Editing an antibody Fv against a HicA family toxin

The target was a type II toxin-antitoxin system HicA family toxin: MSYRDVARKLATLGCREVPRKGGGSHRKWLNPASGQSTVVPDWGSKDLKTGTVRGVVKQLGLSQIDFDAA

The starting Fv, numbered sequentially along each chain, was: VH: QITLKESGPTLVKPTQTLTLTCTFSGFSVSAGGLLSSWIRQPPGKALEWLALISAIDQKRNNPSLKSRLTVTKDTSKNQVVLTMTNMDPVDTATYYCARTTNSGYFDYWGQGTLVTVSS VL: DIQMTQSPSSLSTSVGDRVTITCRASQGIYNYLAWYQQKPGKAPKLLIYEASKLQSGVASRFSGSGSGTDFTFTISSLQPEDVATYFCQQDLTGLSTFGQGTKLEIK

Structure prediction before any mutation:
């Protein structure tokens, strides 16, 4: 699952990316419903590790079931 | 055409519980990526955000009021409901429901309903 | 709690004039700022989002600028239908707060 796939699912669940100055391989995401945020690695079309994706879901206060179904 | 409409009592006595319903037309309250919010405006004063509910029933209340507020969603009726306990005259305001984009802005609002709290 | 300080509180000017309204955030909010127009007895209308992006269907005479703590809303040439109260909204963390508003009138 690439960054684009993760970002699409997070957006469907009501999360949003925080704009950043400058470049970098990490994008900040906020879940407004939980008030929690995290960073998500953006490696283009390269898949993120399963543990990284699970960590993102948990740090945003989402359930893995809702994320997988998105 | 997207519309939102608030309904509920316009007069409430102090200590009573207020229940307001927002009915959505032209889109689903469970549409992915969107949230629903309640916002109030006392006469002549600034808007105050009250609460939100997401398409997946995650909820968040304004911390200054959180013990008084409950927000729920009924997908079958395409409605969002706000309950606010222990009403006081300072809670007199126009109450709005609004659609919240995933960027945090309110792109569609109901017309608002004035709720007066007095004896 | 992020406080939004808006100025001026009211403004009276002439049709065709350039109008400038400012908001200051009590802490950095990046570009998580929107501007709204509210006419008497009506709900607010979103004009500008992400500090500078024009909402669909909104006239091009409206614009916004700024980032961080200091933001500016501009009407390039005031029209009679622009008489309203204008206010900003921040939403850095999902806990939105609003400016007190600027009442705009035509003299």
């Amino acid at each position: 699952m690439s960054y684009r796939d993760v970002a699409r699912k997070l957006a469907t669940l009501g999360c949003r990316e925080v704009p950043r100055k400058g470049g970098g391989s990490h994008r900040k995401w906020l879940n407004p419903a939980s008030g929690q945020s995290t960073v998500v690695p953006d490696w283009g079309s390269k898949d993120l590790k399963t543990g990284t994706v699970r960590g993102v879901v948990k740090q945003l206060g989402l359930s893995q079931i809702d994320f997988d179904a998105a | 055409q997207i519309t939102l409409k608030e309904s509920g009592p316009t007069l409430v006595k102090p200590t009573q519980t207020l229940t307001l319903t927002c009915t959505f037309s032209g889109f689903s309250v469970s549409a992915g990526g969107l949230l629903s919010s309640w916002i109030r405006q006392p006469p002549g004063k600034a808007l105050e955000w009250l609460a939100l509910i997401s398409a997946i029933d995650q909820k968040r209340n304004n911390p200054s009021l959180k013990s008084r507020l409950t927000v729920t969603k009924d997908t079958s009726k395409n409605q969002v409901v706000l309950t606010m306990t222990n009403m006081d005259p300072v809670d007199t305001a126009t109450y709005y429901c609004a659609r919240t984009t995933n960027s945090g802005y309110f792109d569609y609002w109901g017309q608002g309903t004035l709720v007066t709290v007095s004896s | 709690d992020i406080q939004m300080t808006q100025s001026p509180s009211s403004l009276s000017t002439s049709v065709g004039d350039r109008v400038t309204i400012t908001c200051r955030a009590s802490q950095g909010i990046y570009n998580y700022l929107a501007w709204y127009q509210q006419k008497p007895g009506k709900a607010p209308k979103l004009l500008i989002y992400e500090a500078s992006k024009l909402q669909s269907g909104v006239a091009s005479r409206f614009s916004g600028s700024g980032s961080g703590t200091d933001f500016t809303f501009t009407i390039s040439s005031l029209q009679p239908e622009d008489v309203a109260t204008y206010f900003c909204q921040q939403d850095l963390t999902g806990l939105s707060t609003f400016g007190q508003g600027t009442k705009l009138e035509i003299k």

All structures and binding outcomes here were computed, with no measured affinities behind them.

The first candidate combined heavy Leu52Trp with light Tyr32Gln and was predicted to weaken binding greatly. In the starting design, heavy Leu52 rested against target Ala33, while light Tyr32 hydrogen-bonded to the backbone of target Glu17 and lay against target Val18 and Pro19. The edited Fv could not be placed reliably on the target. Crowding by tryptophan and loss of the tyrosine ring were both plausible causes. The starting design remained the template, the best design so far and the basis for further edits.

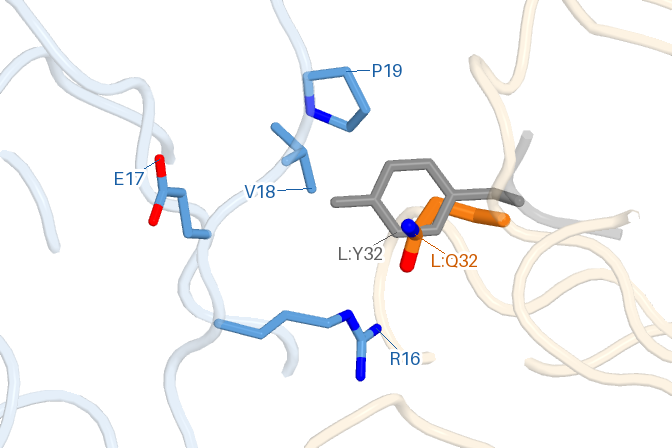
Light Tyr32Gln beside target Arg16 to Pro19, with the old side chain gray, the new one orange and target residues blue. In every panel, a dashed line is a polar contact in that particular model; the text counts only contacts that most of the models share.

Heavy Ser30Asn with heavy Ser103Lys was predicted to strengthen binding greatly. Heavy position 30 had no lasting target contact before or after. Heavy Ser103 had only grazed target Arg16, whereas the lysine hydrogen-bonded to it through its own backbone. The new side chain may therefore have acted by repositioning its loop, although neither edit was tested alone. This candidate became the template.

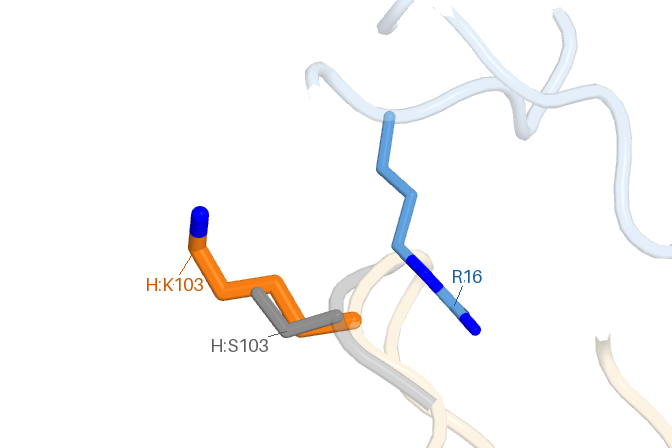
Heavy Ser103Lys beside target Arg16.

Pairing heavy Gly32Tyr with heavy Lys103Tyr had a strongly negative predicted effect. The glycine had lightly touched target Thr12, and the lysine had made the backbone bond to target Arg16. No dependable binding arrangement emerged with the tyrosines, so crowding by their rings was only a guess. Neither was kept.

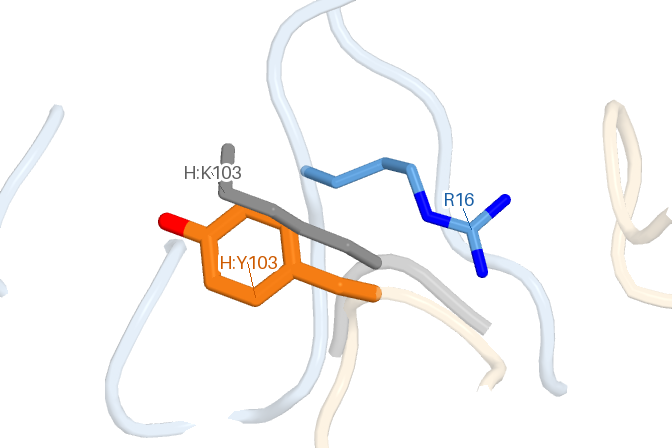
Heavy Lys103Tyr beside target Arg16.

The candidate carrying heavy Asn102Arg and light Leu92His was expected to be a weaker binder and was dropped. Heavy Asn102, in CDR-H3, had nestled against target Gly14, hydrogen-bonded to the backbone of target Cys15 and used its own backbone to bond to target Arg16. Arginine merely brushed target Ala11 and Arg16. Light position 92 kept its faint contacts with target Arg16 and Leu30, making the loss of the short, polar asparagine the likelier cause.

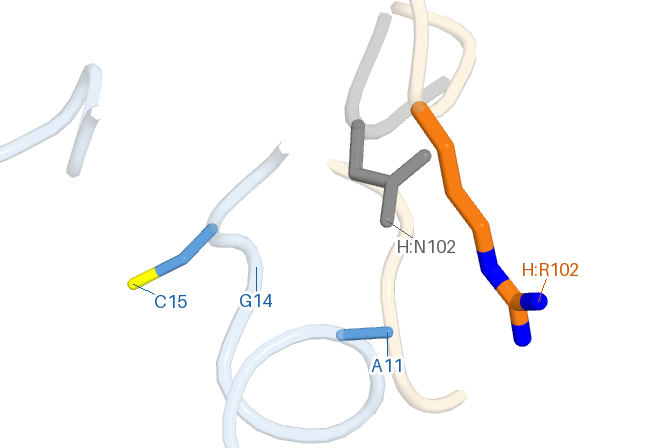
Heavy Asn102Arg with target Ala11, Gly14 and Cys15.

Heavy Arg60Tyr with light Gly94Leu was predicted to be very harmful, and the template stood. Heavy Arg60 had hydrogen-bonded to the backbone of target Pro32 and leaned on target Ala33, while light Gly94 skimmed target Arg16, Leu30 and Pro32. The new complex was too uncertain to interpret. Tyrosine may have lacked arginine's flexible reach, or leucine may have needed more room than the glycine site offered.

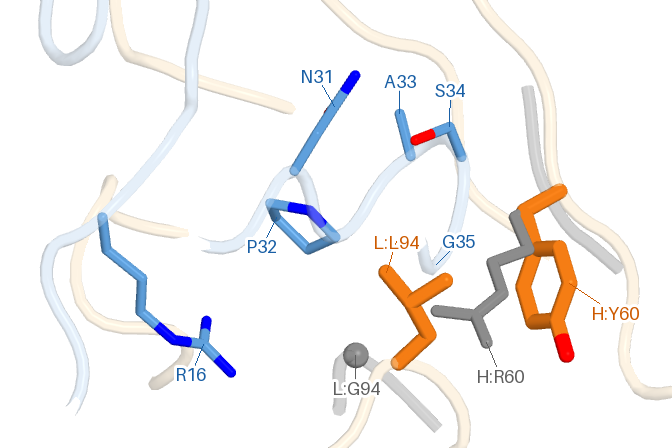
Light Gly94Leu and heavy Arg60Tyr, overlaid on the template's pose, with target Arg16 and Asn31 to Gly35.

Heavy Lys103Glu with heavy Gly104Tyr was predicted to weaken binding sharply and was discarded. Both original residues had met target Arg16, the lysine through its backbone bond and the glycine only marginally. An acid near an arginine might seem attractive, but this candidate had no trustworthy placement. Either the charge reversal or the added bulk could have disturbed CDR-H3.

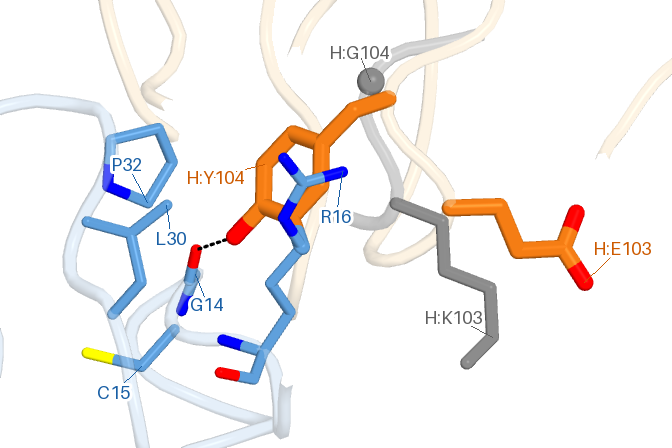
Heavy Gly104Tyr and Lys103Glu with target Gly14 to Arg16, Leu30 and Pro32.

For heavy Arg60Ile with heavy Lys103Gln, the predicted effect was strongly negative, leaving the template unchanged. The old residues had bonded to the target at Pro32 and Arg16 respectively, and the new contacts could not be established. Isoleucine's side chain cannot donate a hydrogen bond, and each edit also removed a positive charge, so either might have mattered.

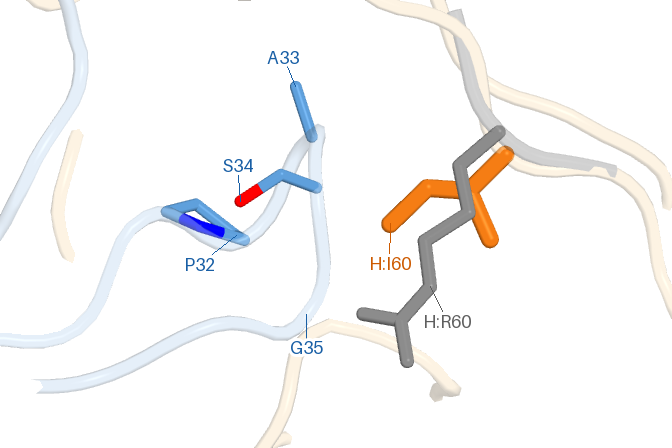
Heavy Arg60Ile, overlaid on the template's pose, with target Pro32 to Gly35.

Heavy Lys103Arg with light Thr93Asp was predicted to be harmless, but offered no gain and was not adopted. Arginine lost the backbone bond and only grazed target Arg16 and Glu17. Light position 93 still brushed target Arg16 and Leu30, though no longer Pro32. The bond thus looked dispensable. A long, positive side chain may have been what suited heavy position 103, although every substitution there came with another edit.

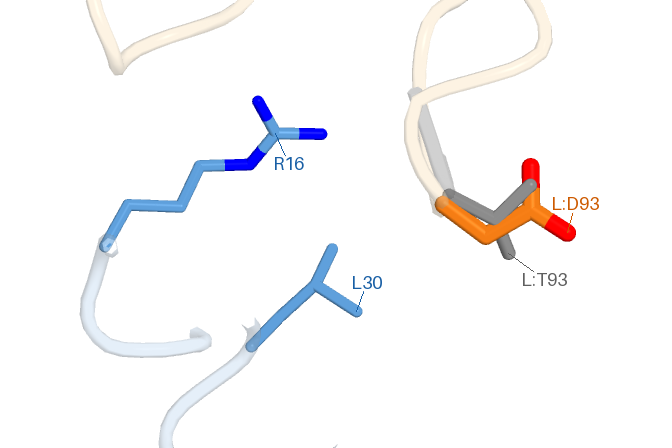
Light Thr93Asp with target Arg16 and Leu30.

Light Tyr30Leu with light Tyr32Phe was predicted to be helpful, and both edits entered the template. Light Tyr30 had rested on target Pro19, whereas leucine touched target Val18 and Pro19 only lightly. Light Phe32 gave up the bond to the backbone of target Glu17 but lay against target Arg16 as well as Val18 and Pro19. This suggested that the largely nonpolar patch needed the ring at light position 32 more than its hydroxyl, consistent with the earlier glutamine result.

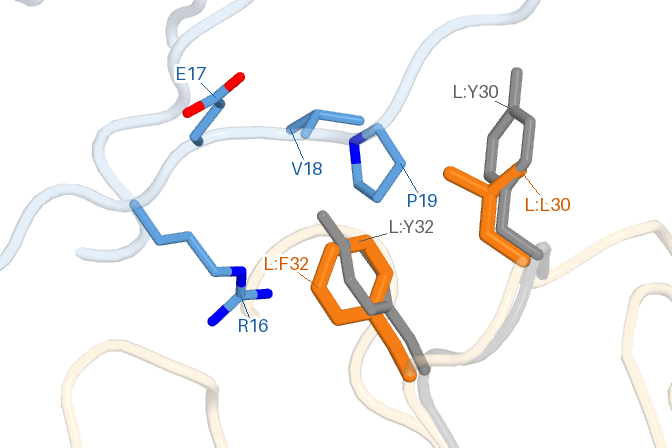
Light Tyr32Phe and Tyr30Leu with target Arg16 to Pro19.

With heavy Leu35Tyr and heavy Arg60Gly, the Fv was expected to be a much weaker binder and was set aside. Heavy Leu35 had skimmed target Gly14, Pro32 and Ala33. Tyrosine fitted more closely against target Gly14 and Pro32 and bonded to the Gly14 backbone. Heavy Gly60, however, lost the bond to target Pro32 and scarcely reached target Ala33. Losing the arginine probably outweighed the new contacts, since every candidate that replaced it fared poorly.

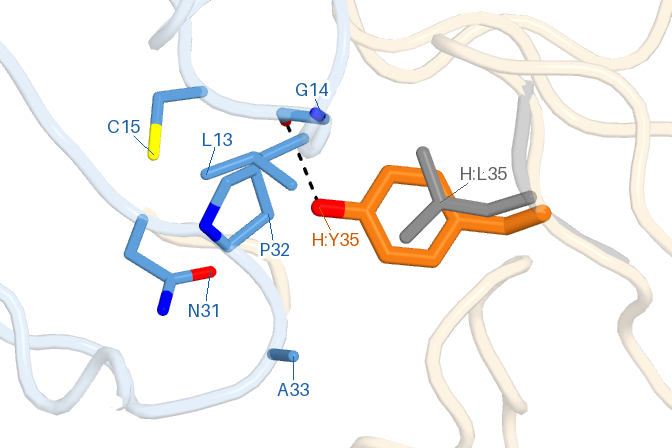
Heavy Leu35Tyr with target Leu13 to Cys15 and Asn31 to Ala33.

Heavy Asn102Trp with light Thr93His was predicted to be severely harmful and was not retained. Tryptophan lay against target Arg16 but lost asparagine's hydrogen bonds and its fit against target Gly14. Histidine kept slight contacts with target Arg16 and Leu30 while losing those with Pro32 and Gly35. A backbone bond from the unedited light Leu92 to target Arg16 also disappeared. As with arginine, a large residue at heavy position 102 seemed a poor substitute for a compact one that bonded to the target backbone.

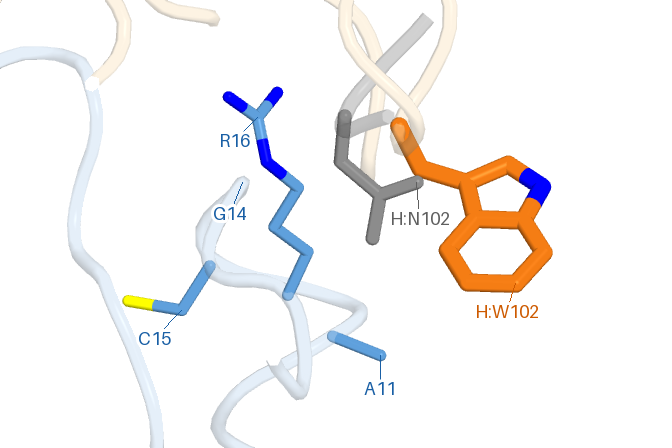
Heavy Asn102Trp with target Ala11 and Gly14 to Arg16.

The predicted effect of heavy Gly32Arg with light Leu30Ile was neutral, so the template stayed. Arginine settled against target Thr12 and isoleucine against target Pro19, where their predecessors had made only glancing contact. Closer packing at these sites brought no evident net benefit.

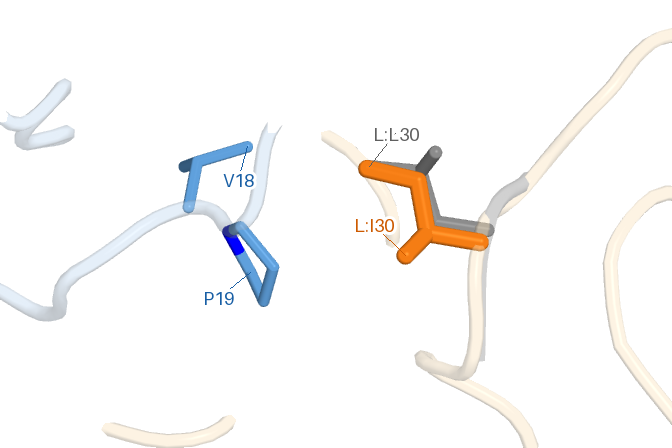
Light Leu30Ile with target Val18 and Pro19.

Heavy Thr100Gln with light Ile29Val was predicted to strengthen binding, and this candidate became the template. Neither position touched the target consistently before or after, so the contacts did not explain the gain. An indirect effect on the shape of CDR-H3 or CDR-L1 was possible.

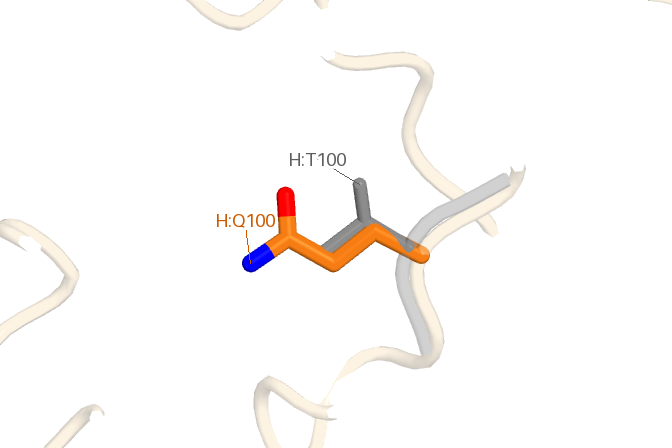
Heavy Thr100Gln, with no target residue near enough to draw.

Light Leu92Val with light Thr93Asn was predicted to leave binding about the same and was not carried forward. Both CDR-L3 positions still grazed target Arg16 and Leu30, while light position 93 lost faint contacts with target Pro32 and Gly35. These loosely engaged side chains apparently tolerated modest changes.

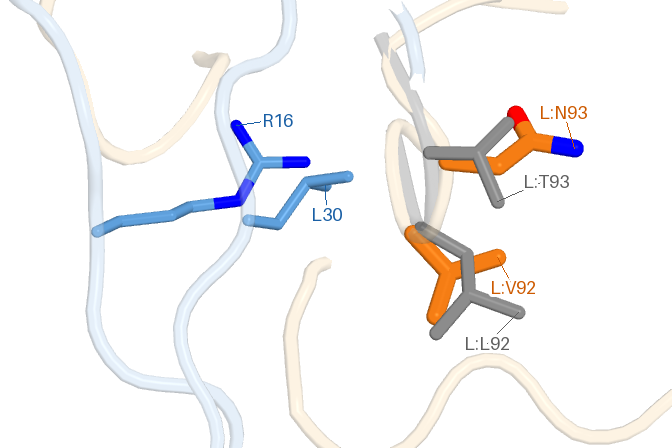
Light Thr93Asn and Leu92Val with target Arg16 and Leu30.

Combining heavy Gln58Val with light Leu92Asn gave what was expected to be a far weaker binder, and the template held. Heavy Gln58 had hydrogen-bonded to target Asn31 and the backbone of target Gly61, whereas light Leu92 had little contact with target Arg16 and Leu30. No reliable complex was obtained. Valine's side chain cannot make glutamine's bonds, which made the heavy edit the stronger suspect without clearing the light one.

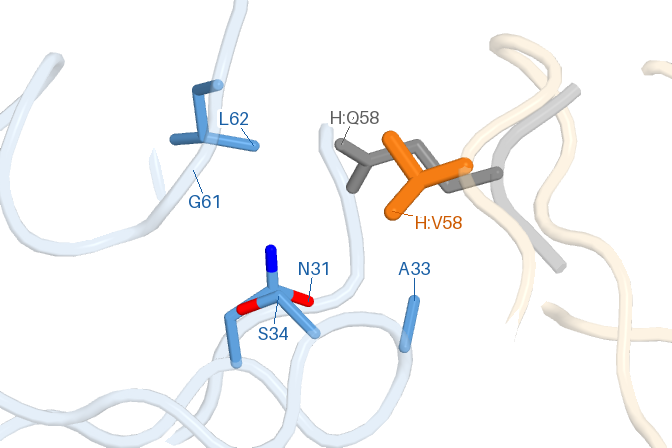
Heavy Gln58Val with target Asn31, Ala33, Ser34, Gly61 and Leu62.

Heavy Gly32Ser with heavy Gly104Leu was predicted to weaken binding greatly and was rejected. Where the glycines had hardly met the target, serine bonded to the backbone of target Thr12 and leucine pressed against target Arg16 and Pro32. Heavy Gln58 also regained contact with target Ala33, and heavy Lys103 its backbone bond to target Arg16, both absent from the template by then. However, target Arg16 lost its salt bridge with light Asp91 and its bond to the backbone of heavy Asn102. Leucine's bulk may have displaced it from these more valuable partners.

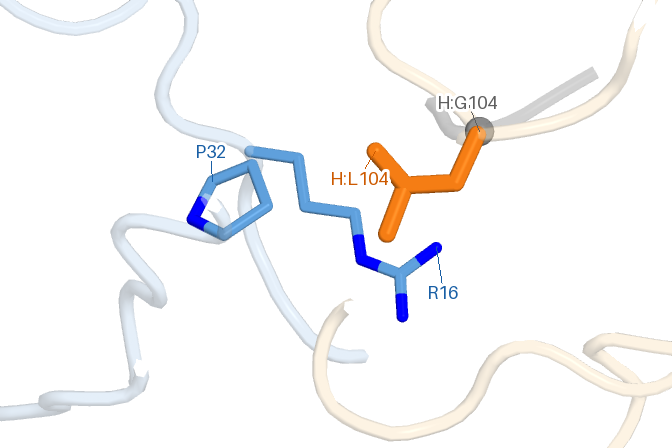
Heavy Gly104Leu with target Arg16 and Pro32.

The best design overall carried heavy Ser30Asn, Thr100Gln and Ser103Lys with light Ile29Val, Tyr30Leu and Tyr32Phe. Its interface was modelled with confidence, and it was expected to be a much stronger binder than the starting Fv.

Its sequence was: VH: QITLKESGPTLVKPTQTLTLTCTFSGFSVNAGGLLSSWIRQPPGKALEWLALISAIDQKRNNPSLKSRLTVTKDTSKNQVVLTMTNMDPVDTATYYCARQTNKGYFDYWGQGTLVTVSS VL: DIQMTQSPSSLSTSVGDRVTITCRASQGVLNFLAWYQQKPGKAPKLLIYEASKLQSGVASRFSGSGSGTDFTFTISSLQPEDVATYFCQQDLTGLSTFGQGTKLEIK

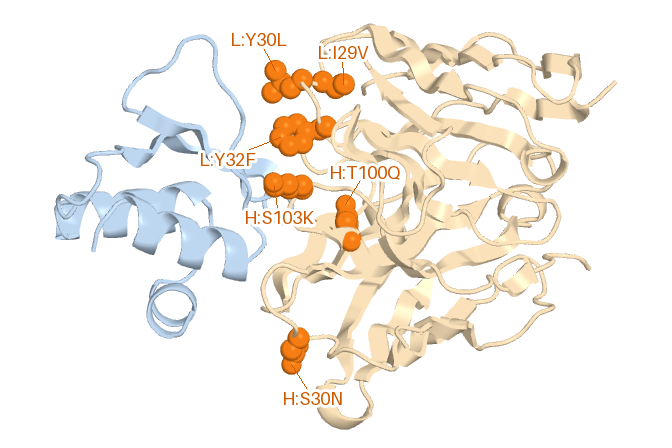
The whole final complex, with the target pale blue, the binder pale orange and side chains that differ from the start as orange spheres.

The predictions favored a binder that held target Arg16 from both chains, with an acid at light Asp91 for the salt bridge and a compact amide at heavy Asn102 along target Gly14 to Arg16. They also favored an aromatic ring at light position 32 over target Val18 and Pro19, and long hydrogen-bonding side chains at heavy Gln58 and Arg60 to reach target Asn31, Gly61 and Pro32. Aliphatic heavy Leu52 covered target Ala33. Heavy Ile56 lay against target Leu13 and Asp66, and heavy Gly33 bonded backbone to backbone with target Thr12, although these two, like light Asp91, were never varied.

Because the edits came in pairs, preferences at single positions remained inferences. Within that limit, the predictions favored lysine or arginine at heavy position 103 and disfavored bulk at heavy positions 102 and 104, replacement of heavy Gln58 or Arg60, and new packing gained at the expense of the polar network around target Arg16.